The target is the Phage-Barnase-EndoU-ColicinE5/D-RelE like nuclease 3 domain-containing protein from Lactobacillales.

Target sequence: MKIVGHLTPKVIKAFNLDYKPGEDITLSAQRKKHMEKHRQEFSDFDAIYERIPEIIAHPDYIGRHPDGQSLEYIKRIDGNVLVAVTLCDKLNVRTMFVIKDSKLKNYLNAGRAKKM

Starting binder: NIYARLYALSNSEKKIVIKIFKTIIEILKELLEIVKKAGDSEENKKIIDILQDEIQDLEYMIDILEDAIEENQ

In silico complex, binder last:
Amino acid sequence: MKIVGHLTPKVIKAFNLDYKPGEDITLSAQRKKHMEKHRQEFSDFDAIYERIPEIIAHPDYIGRHPDGQSLEYIKRIDGNVLVAVTLCDKLNVRTMFVIKDSKLKNYLNAGRAKKM
Amino acid sequence: NIYARLYALSNSEKKIVIKIFKTIIEILKELLEIVKKAGDSEENKKIIDILQDEIQDLEYMIDILEDAIEENQ
């Protein structure tokens, strides 16, 4: 379990979240195994996995999943990389995958995602 | 909404839904291959994009259900 980022005031304000600024976002080593099903979506999955802290710190877009229990950090790195973070008692990285430009456009048009 | 219904399922029911979603994903992958072999038309490219997006959405729903099962243990 390692800290890969923190919840920022900008993200809290964007979705009116009931959290304090600076809440830790964590990533367990076990999560990488869950992400392996998405490996073929990346030209270099291991390289992008190591950049999760960068994606959380400097996303190009931030979204909220329709379940209301996930944040979606999106950064344009060799495709649109989406890092999903749980909004439960703890903020944990759930998964990571790549979305197409058309899907990102749909998220933006629907109000699911916002430009940062 | 559907996510509230999915979260309310028992863990054994969630496991059944995961199996169903995995089966649907396999069917969509077979359909994807059929459309890829049908040619490079702009219509076929749009269909391929839709199928890939649907597969990804189902994979995300499986992740959600697997996490919910782990949280209940």

All structures and binding effects here come from computation, not measurement.

Could changing the binder's tyrosine 60 to asparagine and aspartate 63 to glutamate boost predicted binding? No, it likely reduces binding sharply. Tyr60 rests against target His65, Ala84, Thr95 and Phe97 and hydrogen-bonds to Glu72, while Asp63 pairs with target Lys37. The candidate has no reliable docked position, perhaps because asparagine cannot fill the ring's space.

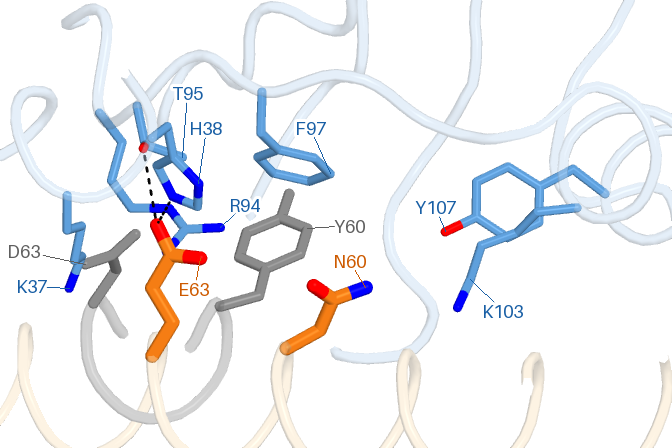
Tyrosine 60 to asparagine and aspartate 63 to glutamate near target Lys37 and Phe97, with old side chains gray, new ones orange and target residues blue. In every panel, a dashed line is a polar contact in that particular model; the text goes by what most predictions agree on, which may be fewer bonds.

Relative to the incumbent, still the starting design, would aspartate 63 to tyrosine and glutamate 71 to arginine be expected to raise or lower binding? Lower it greatly, most likely. Tyr63 reaches target Arg31 and Arg94 but gives up the Lys37 salt bridge. Arg71 hydrogen-bonds to target Gln69, yet sits near Arg94, which may repel it.

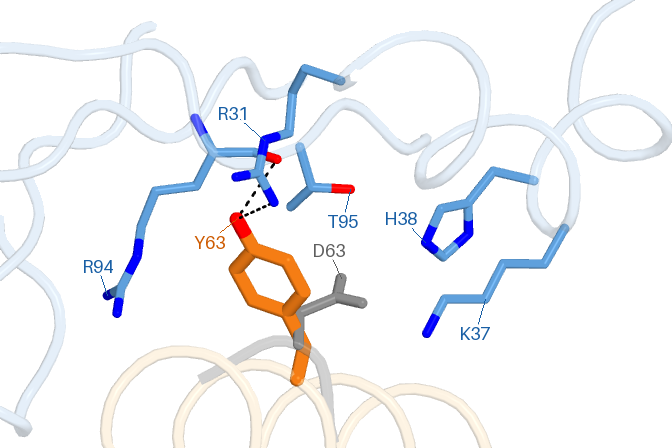
Aspartate 63 to tyrosine, near target Arg31, Lys37 and Arg94.

Which direction does binding move with glutamate 59 to lysine and aspartate 63 to tryptophan? Steeply downward, the prediction says, with no convincing complex. Lysine could suit the nearby target Glu41, but bulky, neutral tryptophan cannot replace Asp63's charge pairing with target Lys37.

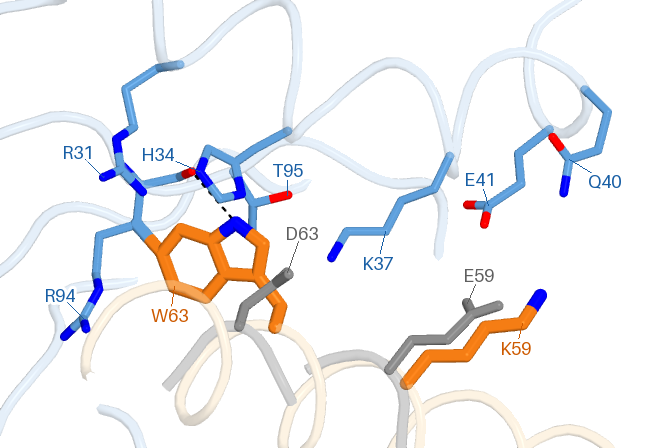
Glutamate 59 to lysine and aspartate 63 to tryptophan, near target Lys37 and Glu41.

Can glutamate 30 to isoleucine and glutamine 56 to phenylalanine be regarded as beneficial? No, they are predicted to be very detrimental, leaving the binder's placement uncertain. Glu30 makes no lasting contact, so suspicion falls on losing Gln56, whose amide hydrogen-bonds to target Glu41, Lys103 and the Val98 backbone.

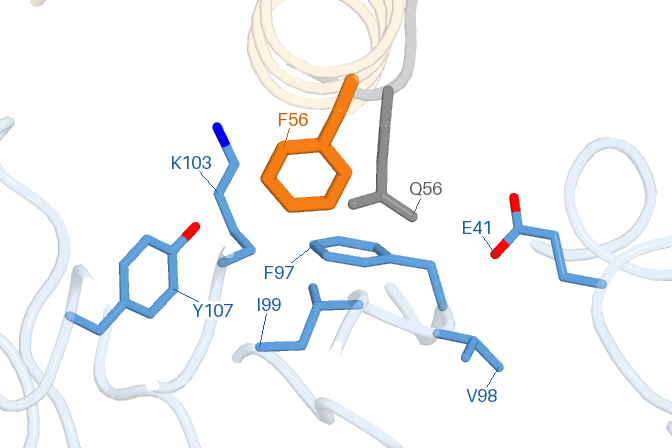
Glutamine 56 to phenylalanine, near target Glu41, Val98 and Lys103.

With lysine 19 to glutamate and glutamate 59 to glutamine, would you call the binder stronger or weaker? Stronger, by prediction, and both changes enter the incumbent. Position 19 has no steady contact either way. Gln59 keeps touching target His38, adds Lys37 and removes a negative charge beside Glu41, plausibly easing repulsion. Binder Asp63 also gains a hydrogen bond to target His38.

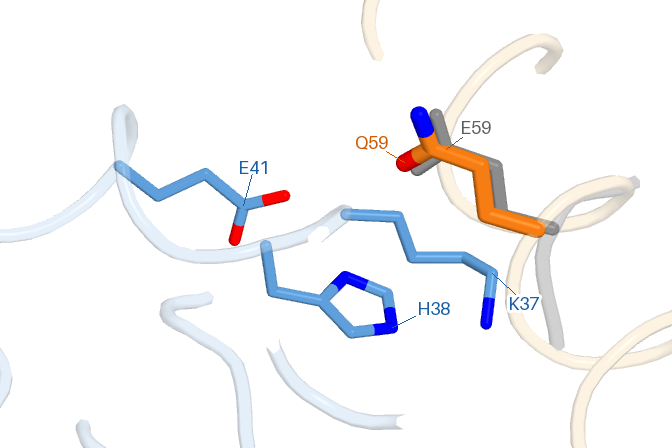
Glutamate 59 to glutamine, near target Lys37, His38 and Glu41.

Do aspartate 57 to tyrosine and glutamate 70 to tyrosine make this a weaker binder? Yes, it is modelled as weaker. The acids form salt bridges with target Lys103 and Arg31 respectively, whereas neither tyrosine finds a steady partner. Charge seems more useful here than bulk.

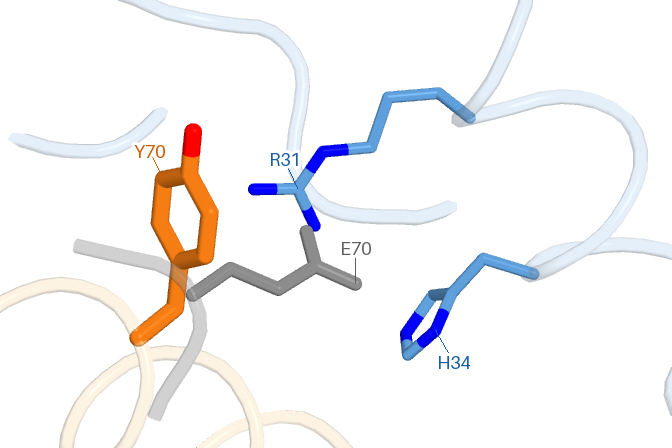
Glutamate 70 to tyrosine, near target Arg31 and His34.

Could tyrosine 60 to isoleucine and isoleucine 64 to threonine boost modelled binding? No, it likely falls a long way. Of the target residues around Tyr60, isoleucine retains only Phe97, suggesting that a greasy side chain cannot simply replace the ring and its hydroxyl. Thr64 merely grazes target Arg94, against which Ile64 nestles.

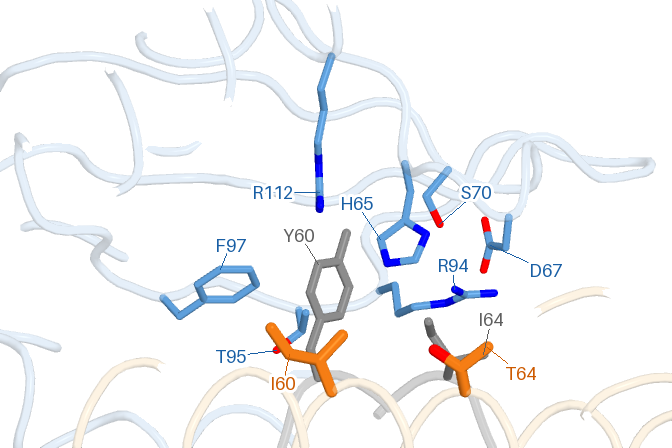
Tyrosine 60 to isoleucine and isoleucine 64 to threonine, near target Arg94 and Phe97.

Would tyrosine 7 to histidine and tyrosine 60 to glutamate be predicted to raise or lower binding? Lower it severely, most likely, and no dependable complex emerges. Tyr7 normally lies against target Asp67 and Gln69. Glutamate at binder position 60 would swap aromatic packing for a charge near target Glu72, probably a poor trade.

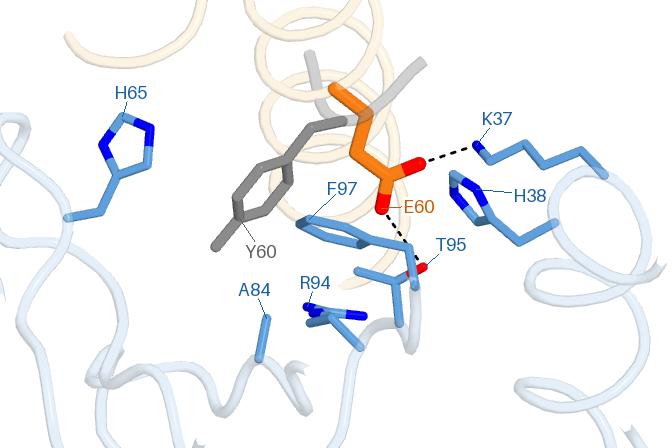
Tyrosine 60 to glutamate, near target His65, Ala84 and Phe97.

Which way does binding move with aspartate 49 to alanine and glutamine 56 to methionine? Far downward, as computed, with no settled docking. Asp49 leans on target Lys100. Methionine approximates Gln56 in size but lacks its hydrogen-bonding amide, which may be the greater loss.

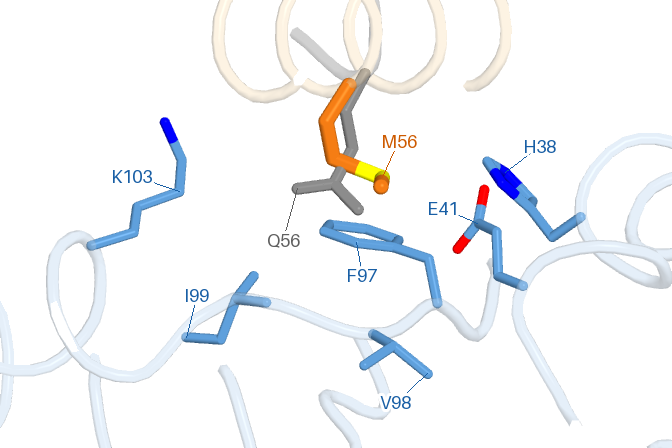
Glutamine 56 to methionine, near target Glu41, Phe97 and Lys103.

Can aspartate 53 to tyrosine and isoleucine 64 to tyrosine be considered helpful? No, the expected harm is large. Asp53 only brushes target Lys100 and Lys103, while Ile64 meets target Arg94. The rings might crowd the interface, but without a trustworthy structure the cause stays open.

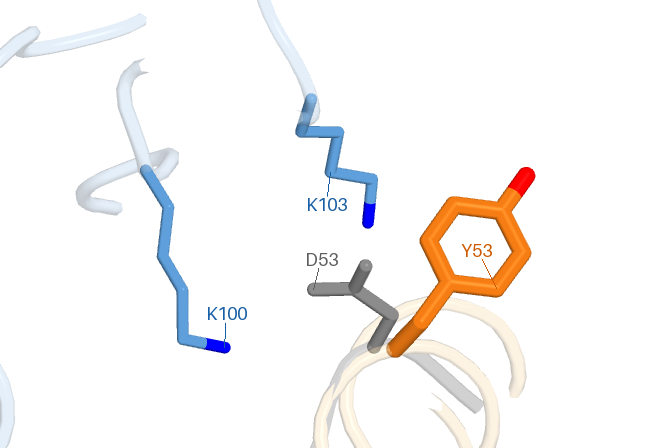
Aspartate 53 to tyrosine, overlaid on the earlier design's pose near target Lys100 and Lys103.

Would tyrosine 3 to threonine and aspartate 67 to tryptophan give a stronger or weaker binder? Weaker, the modelling suggests. Thr3 loses the tyrosine's contact with target His65 and Pro66. Trp67 spreads across target Arg31, Thr86, Cys88 and Arg94 but forfeits salt bridges to both arginines. The added packing apparently cannot cover these losses.

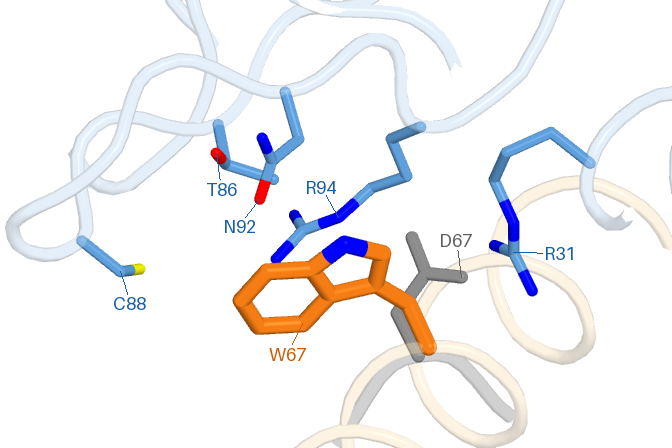
Aspartate 67 to tryptophan, near target Arg31, Thr86 and Arg94.

Do glutamine 56 to phenylalanine and glutamine 59 to glutamate weaken the binder? Yes, predicted binding is much weaker. Phe56 lies against target Phe97, Ile99 and Lys103 without glutamine's hydrogen bonds, and Glu59 puts negative charge back beside target Glu41. Binder Tyr60 also loses touch with target Ala84 and Thr95.

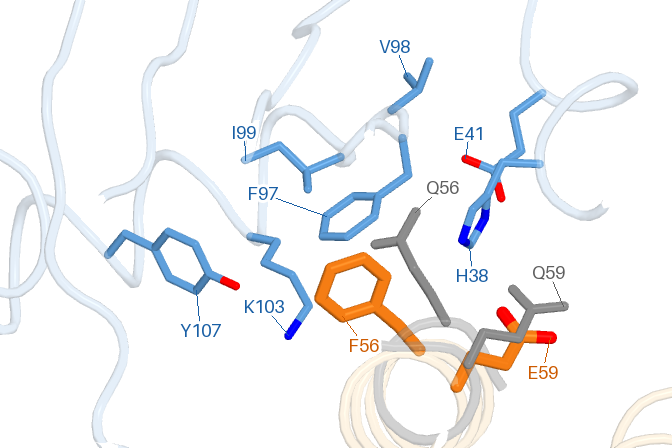
Glutamine 56 to phenylalanine and glutamine 59 to glutamate, near target Glu41 and Phe97.

Could glutamine 56 to valine and aspartate 67 to arginine improve computed affinity? No, they likely cut it heavily, and the candidate finds no clear seat. Valine lacks Gln56's reach and polarity, while Arg67 would face target Arg31 and Arg94, presumably turning attraction into repulsion.

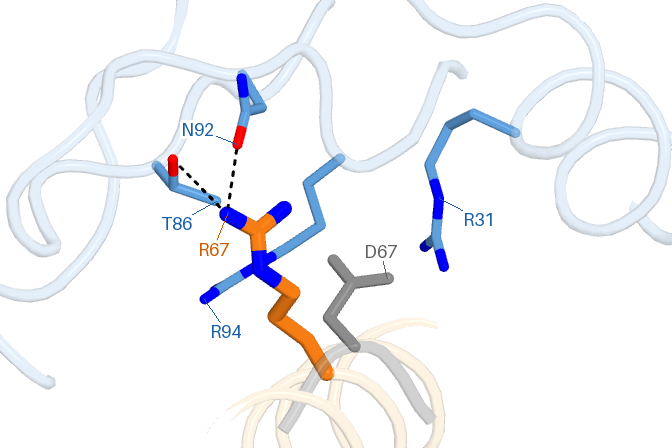
Aspartate 67 to arginine, near target Arg31 and Arg94.

Against the incumbent, would aspartate 53 to glutamate and glutamate 66 to leucine be expected to raise or lower binding? Lower it, most likely. The longer Glu53 settles against target Lys103, but Leu66 loses the salt bridge to target Lys37 and gains nothing lasting. Binder Asp63's hydrogen bond to target His38 disappears too.

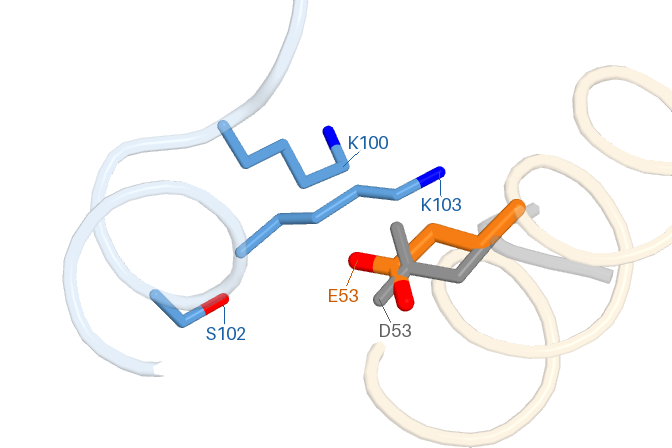
Aspartate 53 to glutamate, near target Lys100 and Lys103.

Where does binding go with glutamine 56 to phenylalanine and isoleucine 64 to glutamine? Sharply downward, by prediction, with no credible bound arrangement. Gln56's amide is again removed, and a polar side chain replaces the hydrocarbon against target Arg94. Either could contribute.

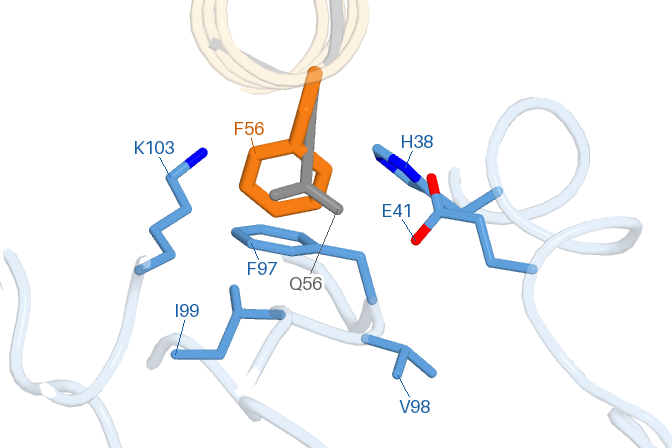
Glutamine 56 to phenylalanine, overlaid on the earlier design's pose near target Glu41 and Phe97.

Can aspartate 49 to serine and glutamate 71 to lysine be regarded as beneficial? Yes, they are predicted to help, and this candidate becomes the incumbent. Ser49 has less contact with target Lys100 than the aspartate does, and Lys71 skims target Thr86 and Asn92 where Glu71 skims target Arg31. These faint contacts do not explain the gain.

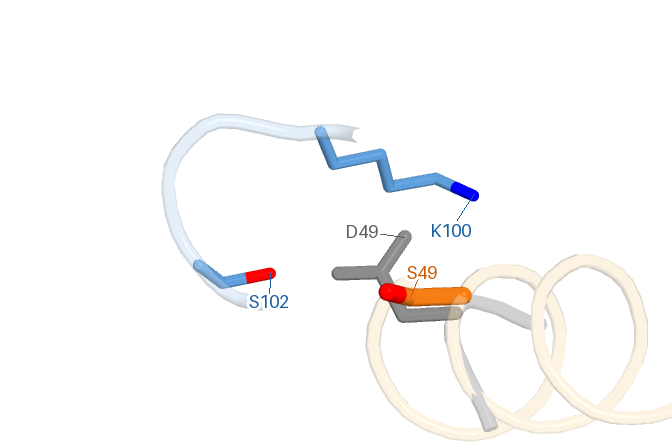
Aspartate 49 to serine, near target Lys100 and Ser102.

With tyrosine 7 to glutamine and serine 49 to glutamine, is the binder stronger or weaker? Much weaker, as modelled. Gln49 gains packing against target Lys100 and a hydrogen bond to Ser102. However, Gln7 gives up Tyr7's hydrogen bonds to target Asp67 and Arg94 and hardly reaches Gln69, which may outweigh those additions.

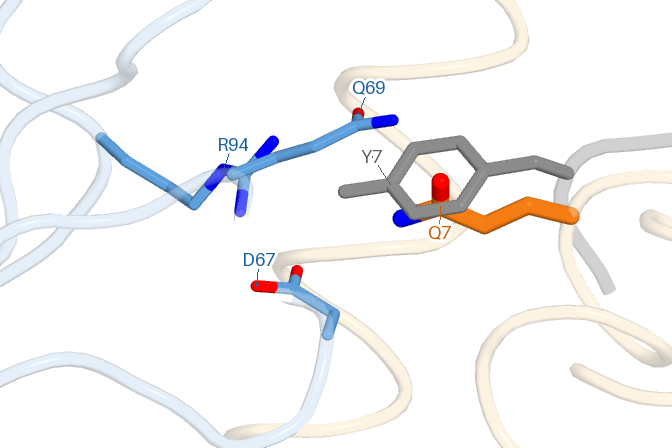
Tyrosine 7 to glutamine, near target Asp67, Gln69 and Arg94.

The best design, predicted to bind far better than the start, carries lysine 19 to glutamate, aspartate 49 to serine, glutamate 59 to glutamine and glutamate 71 to lysine: NIYARLYALSNSEKKIVIEIFKTIIEILKELLEIVKKAGDSEENKKIISILQDEIQDLQYMIDILEDAIEKNQ

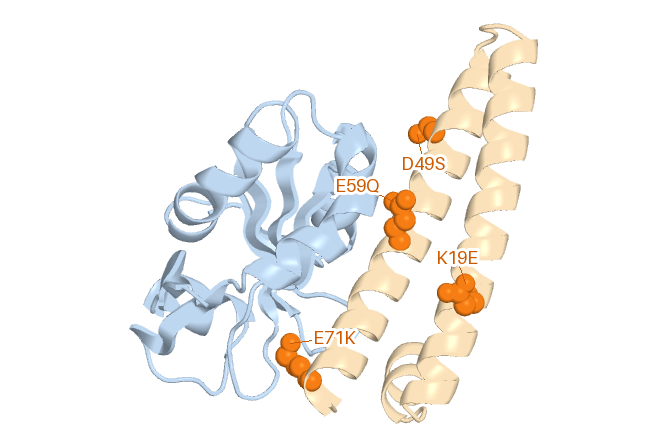
The final complex, with the target pale blue, the binder pale orange and side chains that differ from the start as orange spheres.

Since changes come in pairs, each position's role is an inference. The predictions favor a binder whose third helix presents Tyr60 for aromatic packing around target Phe97, Gln56 for amide hydrogen bonds and Ile64 for nonpolar contact with target Arg94. On the first helix, they favor tyrosines at 3 and 7 against the target loop from His65 to Gln69.

They also favor matched charges: acids at binder positions 57, 63, 66, 67 and 70 facing the target's lysines and arginines, but neutral glutamine at 59 beside target Glu41. The moves to avoid appear to be shrinking the tyrosines, making position 56 hydrophobic and trading salt bridges for bulk.